# Designing a minibinder against the ribonuclease P protein component

How does a small protein grip a surface crowded with positive charge? This site on the ribonuclease P protein component from Alphaproteobacteria poses that problem: a helix rich in arginines, with a small nonpolar patch and polar asparagines near one end.

Target sequence: MIKAPETLTKRSDFVKLNKGGKHVRAAFVIRFDRNDIGWPRIGITASKKIGNAVARNRAKRRLRAAIRACHPKLMGKAIDINIIARTNILDIAHADLIQDLTACFDLIGGESA

Starting minibinder, 78 residues: MSLSEQFEALMKRLDRVMEMYIKAGIESKDVMKFNQKAENLIKKILDKGEATEDQIKELNSLISEFEKKVIELIKENQ

Computed backbone of the complex, before any changes:
């Protein structure tokens, strides 16, 4: 069984990504950079601009579900990613979210090669 | 239904209730606490890769209370 990407948790790791690569889509922004770990790590950010705590939790849950569908495309890559929710995350169709995230992961995997 | 199938169903139920709460535009500190407790338990289950019977019972209880509170809030504000 291929293990899912690890969770990005340290503040310094998130800060580093602000100087890395960037992709913008309707429901999220992705920041990414190479890491020295040798394994993909993914973080999720939902700011107060999304709404209250329940809205932020829903945003994170929707992104986690989409990540579970898409993460095989990152396997074998030494990449840190932070996915930053935008307000459209609460309304976008799940299939469209997966399509957008998949396209971004394809670009990141190609650019990191 | 297996524990894994029960867990997936509970996560879908939680998503539906969260949508109801968000669309209602109502804020309640107690409702948010129940939601956060459910999310914390879900994270523990996913991190481990499996759910126990006790965890499923606890999650069901948390989601049921969350749903009850949300429905009550919506009715009170109509």
């Amino acid at each position: 069984m291929i293990k899912a990407p690890e969770t990005l948790t340290k503040r310094s790791d998130f800060v580093k990504l602000n100087k890395g690569g960037k992709h913008v889509r309707a429901a999220f922004v992705i920041r990414f950079d190479r890491n020295d770990i040798g394994w993909p790590r993914i973080g999720i950010t939902a700011s107060k601009k999304i709404g209250n705590a329940v809205a932020r939790n829903r945003a994170k849950r929707r992104l986690r579900a989409a990540i579970r569908a898409c993460h095989p495309k990152l396997m074998g890559k030494a990449i840190d990613i932070n996915i930053i929710a935008r307000t459209n995350i609460l309304d976008i169709a799940h299939a469209d979210l997966i399509q957008d995230l998949t396209a971004c992961f394809d670009l990141i995997g190609g650019e990191s090669a | 239904m297996s524990l894994s199938e029960q867990f997936e169903a509970l996560m879908k139920r939680l998503d539906r209730v969260m949508e109801m709460y968000i669309k209602a535009g109502i804020e309640s500190k107690d409702v948010m606490k129940f939601n956060q407790k459910a999310e914390n338990l879900i994270k523990k289950i996913l991190d481990k890769g499996e759910a126990t019977e006790d965890q499923i019972k606890e999650l069901n209880s948390l989601i049921s209370e969350f749903e009850k509170k949300v429905i009550e809030l919506i009715k009170e504000n109509q």

Every structure and binding change described here comes from a computational prediction of the variant's interface, and none is measured. Each variant is made from and compared with the current lead, initially the starting design.

## Met32Tyr

Q: Might the Met32Tyr variant be expected to bind the target more poorly?

A: No; predicted binding is similar, and the current lead stays. Met32, in binder helix 2, rests against target Asn52, Ala53 and Val54, whereas tyrosine keeps only Ala53. Methionine's wider contact therefore seems to add little.

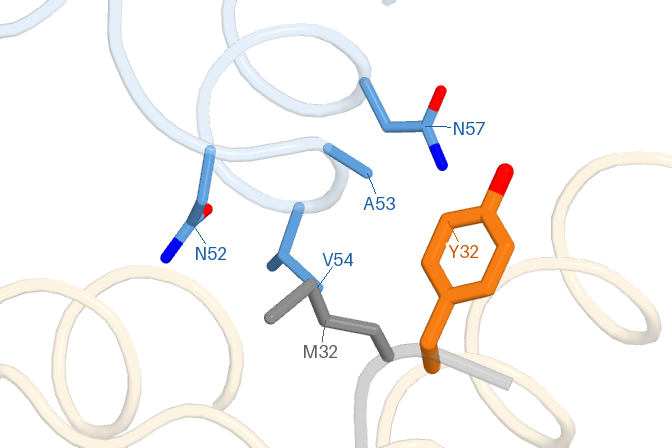
Met32Tyr near target Asn52, Ala53, Val54 and Asn57, with the old side chain gray, the new one orange and target residues blue. The close-ups each come from a single predicted structure, whose polar contacts are dashed; the text counts only contacts that most of the models share.

## Glu39Asp

Q: Hypothetically, would Glu39Asp make this binder worse at binding the target or better?

A: Far worse, by prediction. Glu39, in binder helix 2, lies against target Asn57 and forms a salt bridge with Arg61. With aspartate, the binder cannot be placed reliably. The charge is unchanged, so the shorter reach is the likely cause. Glu39 stays.

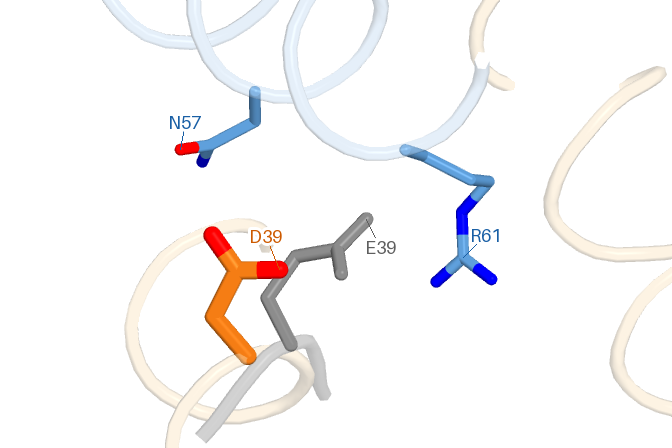
Glu39Asp overlaid on the current lead's pose, with target Asn57 and Arg61.

## Glu39Lys

Q: In which direction is Glu39Lys predicted to shift affinity?

A: Downward; affinity likely drops sharply, and the substitution is rejected. No dependable binding arrangement emerges. Lysine presumably replaces attraction to target Arg61 with repulsion.

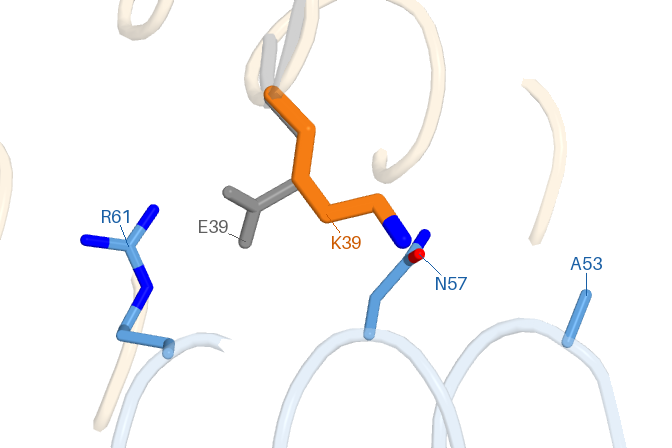
Glu39Lys overlaid on the current lead's pose, with target Ala53, Asn57 and Arg61.

## Met11Glu, Glu19Trp and Phe66Tyr

Q: Might Met11Glu, Glu19Trp and Phe66Tyr together be expected to weaken binding?

A: Yes, poorer binding is expected, so the current lead stands. In binder helix 1, Met11 grazes target Arg61 and Glu19 forms a salt bridge with Arg58. Phe66, in helix 3, only brushes target Val54. The variant's placement is uncertain, and no single substitution can be blamed.

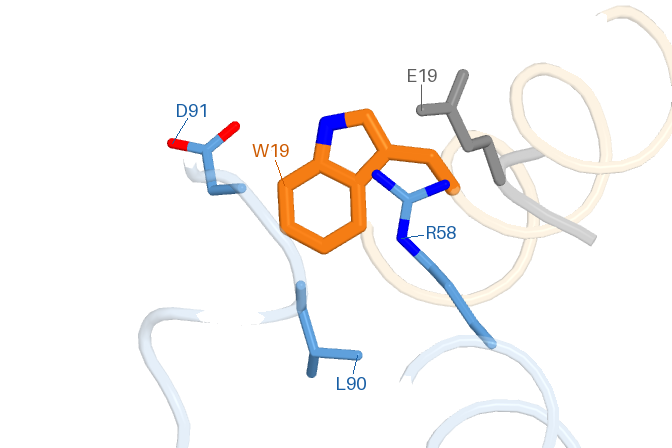
Glu19Trp with target Arg58, Leu90 and Asp91.

## Glu27Ala

Q: Would Glu27Ala make modelled binding worse or better?

A: Much worse in the model, so Glu27 stays. This binder loop residue touches target Asn52, and with alanine the complex has no trustworthy arrangement. Losing a negative charge may contribute, since that contact alone hardly explains so large an effect.

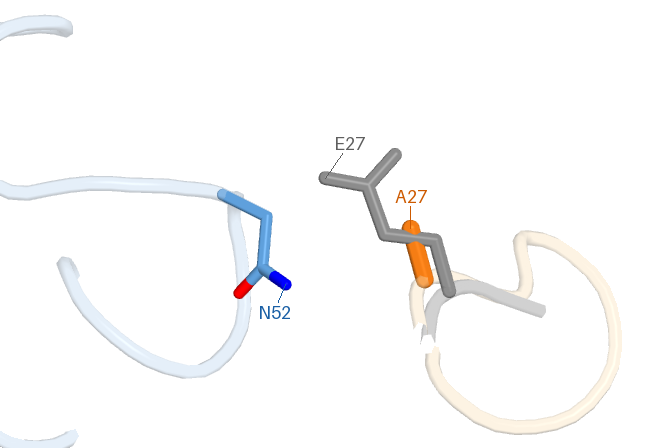
Glu27Ala overlaid on the current lead's pose, with target Asn52.

## Glu19Trp, Ile42Val and Leu46Glu

Q: Predict the direction in which Glu19Trp, Ile42Val and Leu46Glu together shift affinity.

A: Upward; affinity likely rises, and this variant becomes the current lead. Trp19 gives up the salt bridge to target Arg58 but still lies against it and reaches Leu90 and Asp91. In binder helix 2, Val42 skims target Arg61 as isoleucine does. Where Leu46 scarcely meets target Arg68, Glu46 forms salt bridges with Arg64 and Arg68.

Elsewhere, binder Leu14 meets target Arg61, binder Asp15 gains a backbone hydrogen bond with Arg58, and binder Glu27 hydrogen-bonds to Asn52. The new charge pairs plausibly help, but the substitutions arrive together and share the credit.

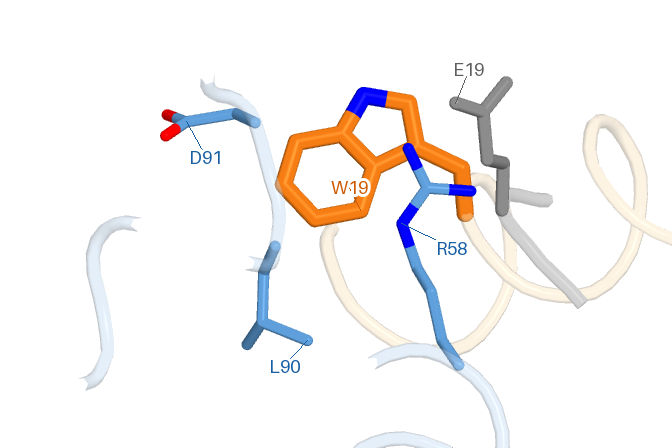
Glu19Trp beside target Arg58, Leu90 and Asp91.

## Asn35Leu, Glu39Thr and Glu46Gln

Q: Might a variant with Asn35Leu, Glu39Thr and Glu46Gln bind more poorly?

A: Yes, far poorer binding is expected, and none is kept. In the current lead, Asn35 of helix 2 touches target Val54 and hydrogen-bonds to Asn57, while Glu39 pairs with target Arg61 and Arg64, and Glu46 with Arg64 and Arg68. The variant has no reliable placement, perhaps because it loses an amide and both charges at once.

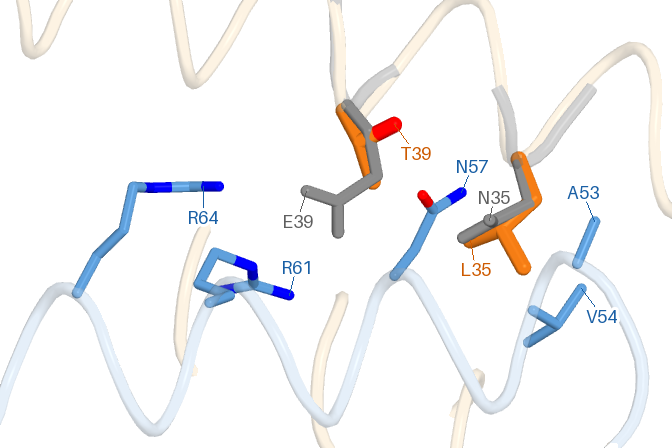
Glu39Thr and Asn35Leu overlaid on the current lead's pose, with target Val54, Asn57, Arg61 and Arg64.

## Glu39Ser

Q: Hypothetically, would Glu39Ser make binding worse or better?

A: Far worse, the model predicts, so Glu39 remains. The variant's contacts are uncertain. Serine is neutral and probably too short to replace glutamate's links to target Arg61 and Arg64.

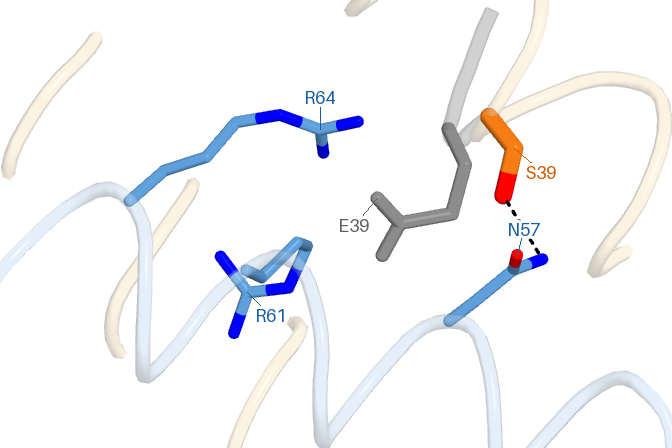
Glu39Ser with target Asn57, Arg61 and Arg64.

## Leu14Asp, Asp15Glu and Gln36Tyr

Q: Which way are Leu14Asp, Asp15Glu and Gln36Tyr together predicted to move affinity?

A: Downward; affinity likely falls steeply, and the current lead holds. In binder helix 1, Leu14 rests on target Arg61, while Asp15 pairs with that arginine and has a backbone hydrogen bond with Arg58. Gln36, in helix 2, hydrogen-bonds to target Asn57. The variant yields no credible complex, suggesting that extra negative charge cannot make up for disturbing these contacts.

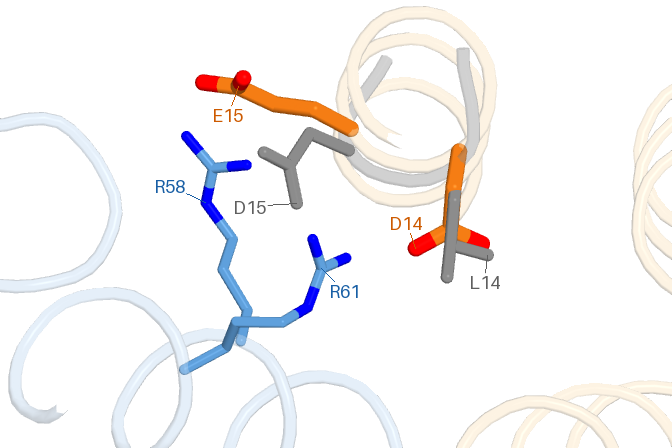
Asp15Glu and Leu14Asp overlaid on the current lead's pose, with target Arg58 and Arg61.

## Trp19Lys, Asn35Ser and Glu39Asp

Q: Might Trp19Lys, Asn35Ser and Glu39Asp together be expected to impair binding?

A: Yes, poorer binding is expected, and the combination is dropped. Lys19 lies against the like-charged target Arg58 and loses Leu90 and Asp91. Ser35 hardly reaches target Val54 and Asn57, losing the hydrogen bond. Asp39 keeps the bridge to target Arg64 but not Arg61. These effects cannot be separated here.

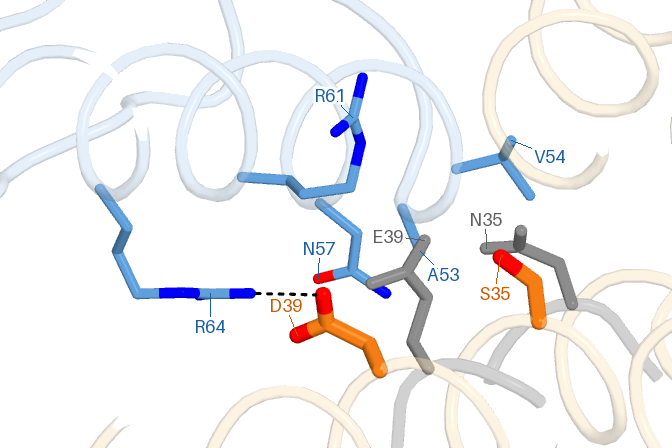
Glu39Asp and Asn35Ser with target Val54, Asn57, Arg61 and Arg64.

## Asp15Thr

Q: Would Asp15Thr be expected to make binding worse or better?

A: Much worse, by prediction, so Asp15 stays. The binder's position on the target becomes uncertain. Threonine cannot form the salt bridge to target Arg61, and its branched side chain may also suit the helix poorly.

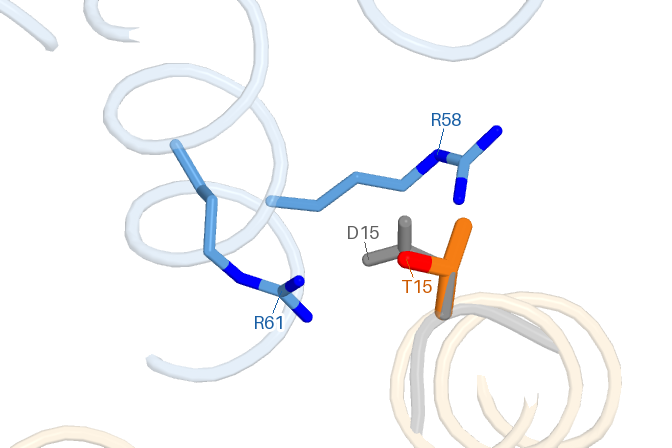
Asp15Thr overlaid on the current lead's pose, with target Arg58 and Arg61.

## Asn35Leu

Q: Predict the direction in which Asn35Leu alone shifts affinity.

A: Downward; a large drop is likely, and Asn35 is retained. No convincing complex forms in the model. Leucine is similar in size, but its side chain cannot hydrogen-bond to target Asn57, which suggests that polarity matters here.

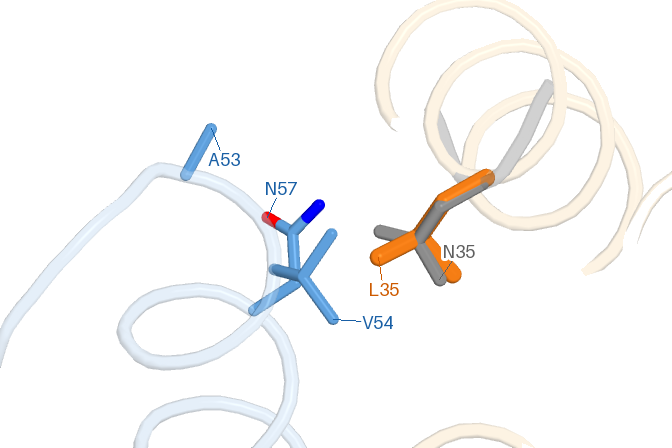
Asn35Leu overlaid on the current lead's pose, with target Ala53, Val54 and Asn57.

## Glu46Arg

Q: Might the Glu46Arg variant be expected to bind more poorly?

A: Yes, much poorer binding is expected, so Glu46 stays. The bridges to target Arg64 and Arg68 vanish, and the new arginine finds no lasting partner, probably through repulsion. Binder Glu39 also loses its bridge to target Arg64.

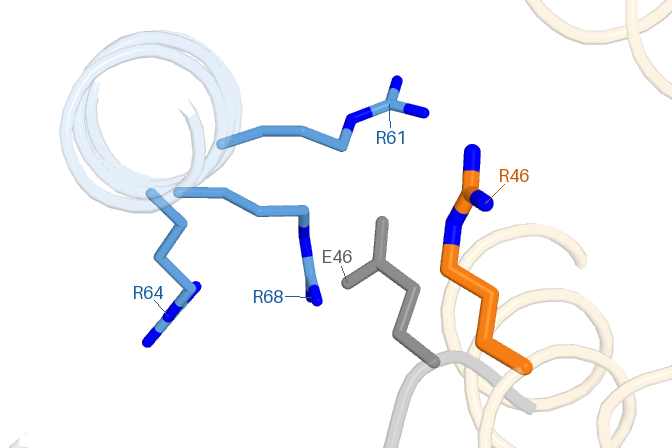
Glu46Arg with target Arg61, Arg64 and Arg68.

## Leu14Gln

Q: Hypothetically, would Leu14Gln make binding worse or better?

A: Far worse in the prediction, so Leu14 remains. Leucine lies against target Arg61, whereas the glutamine variant cannot be positioned with confidence. A nonpolar side chain may support both that contact and the binder's own helix packing.

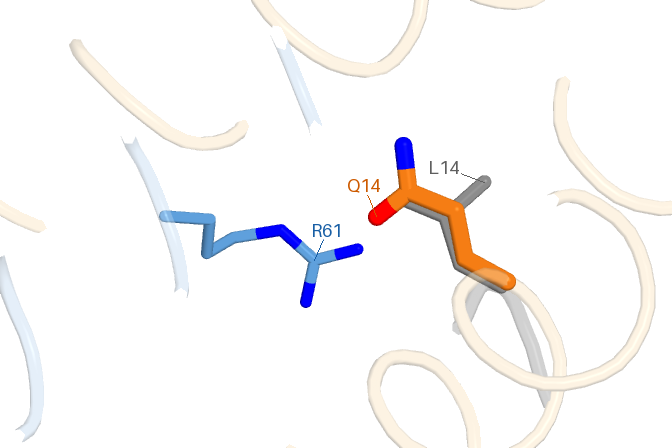
Leu14Gln overlaid on the current lead's pose, with target Arg61.

## Ile22Val

Q: In which direction is Ile22Val predicted to shift affinity?

A: Downward; affinity likely drops, and Ile22 stays. From binder helix 1, isoleucine covers target Val54, Ala55 and Arg58. Valine, one carbon smaller, misses Arg58, which may loosen the fit. Target Arg61 also trades its salt bridge with binder Asp15 for one with Glu46.

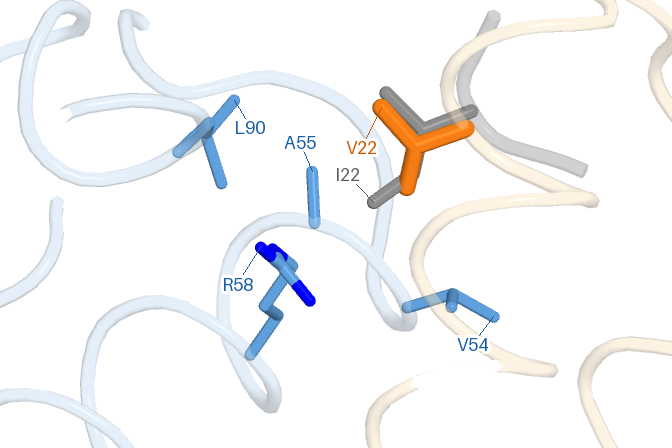
Ile22Val with target Val54, Ala55, Arg58 and Leu90.

## Trp19Lys

Q: Might Trp19Lys alone be expected to weaken binding?

A: No; the variant is predicted to bind better and becomes the current lead. Lys19 loses tryptophan's contacts with target Leu90 and Asp91 and lies against Arg58 despite their like charges. Binder Lys43 gains contact with target Arg64, while the Leu14 contact and Asp15 backbone hydrogen bond disappear. These contacts do not explain the gain. The result does suggest that the earlier combination containing Trp19Lys suffers from Asn35Ser, Glu39Asp or both.

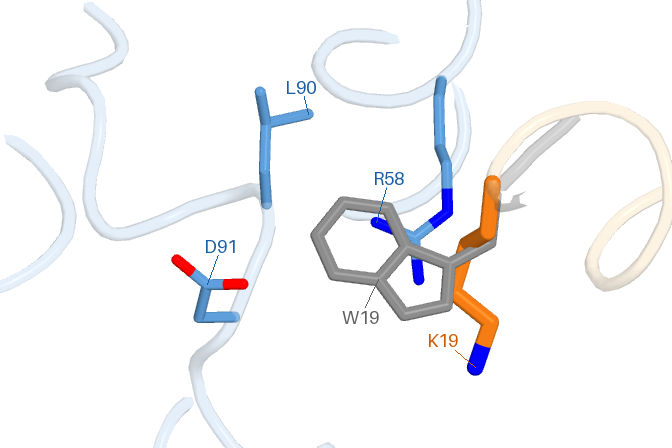
Trp19Lys with target Arg58, Leu90 and Asp91.

## Met32Glu

Q: Would Met32Glu make modelled binding worse or better?

A: Better, by prediction, making this variant the current lead. Glu32 keeps methionine's contact with target Val54 but loses Ala53. Binder Tyr21 now meets target Asn52, and binder Phe66 settles against Val54. Glu32 forms no salt bridge, so the gain may reflect this repacking or longer-range attraction to the positive site.

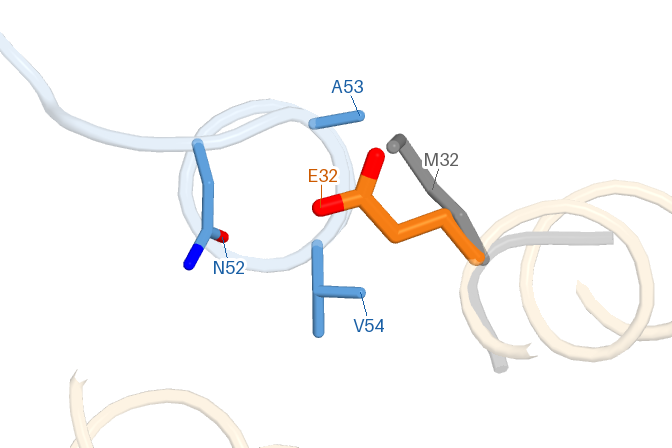
Met32Glu with target Asn52, Ala53 and Val54.

## Lys19Phe, Tyr21Gln and Glu32Asp

Q: Predict how Lys19Phe, Tyr21Gln and Glu32Asp together shift affinity.

A: Downward; affinity likely drops a long way, and none is kept. Phe19 leaves target Arg58 and only grazes Asp91. Gln21, in binder helix 1, keeps target Val54 but loses Asn52, and Asp32 merely brushes target Ala53 and Val54. Thinner packing is a plausible cause, though each substitution's share is unknown.

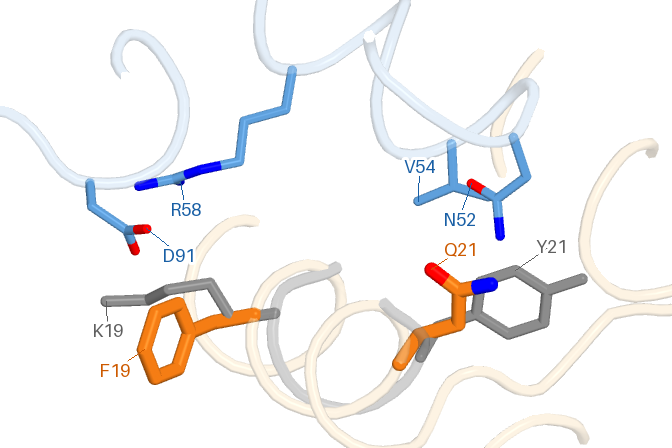
Tyr21Gln and Lys19Phe with target Asn52, Val54, Arg58 and Asp91.

## Glu19Lys, Met32Glu, Ile42Val and Leu46Glu

The best design overall carries these four substitutions and is predicted to bind far better than the start.

Its sequence: MSLSEQFEALMKRLDRVMKMYIKAGIESKDVEKFNQKAENLVKKIEDKGEATEDQIKELNSLISEFEKKVIELIKENQ

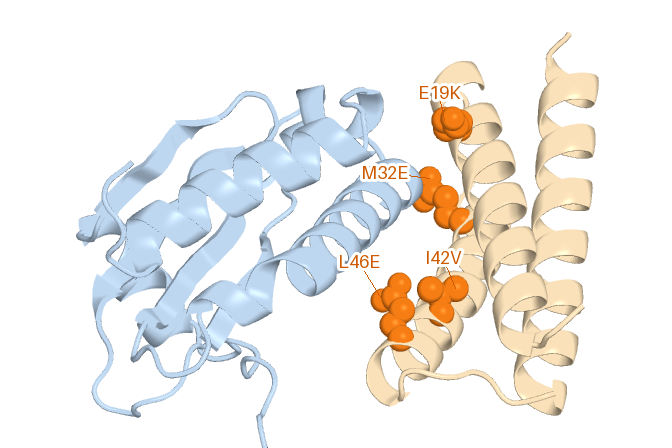
The whole final complex, with the target pale blue, the binder pale orange and side chains that differ from the start as orange spheres.

The predictions favor acids placed to reach the target's arginines: binder Asp15 at Arg58, Glu39 at Arg61 and Arg64, and Glu46 at Arg64 and Arg68. Binder Met18, Tyr21, Ile22 and Phe66 supply nonpolar surface around target Val54, while the amides of Asn35 and Gln36 hydrogen-bond to target Asn57. Of these packing and amide residues, only Ile22 and Asn35 are tested singly. The binder also fares best with leucine at 14, glutamate at 27 and 32, and lysine at 19, an exception to simple charge matching.

The same predictions argue against positive charge at binder positions 39 and 46, shorter side chains at 22 and 39, removing the acids at 15 and 27, a polar residue at 14, and a nonpolar one at 35.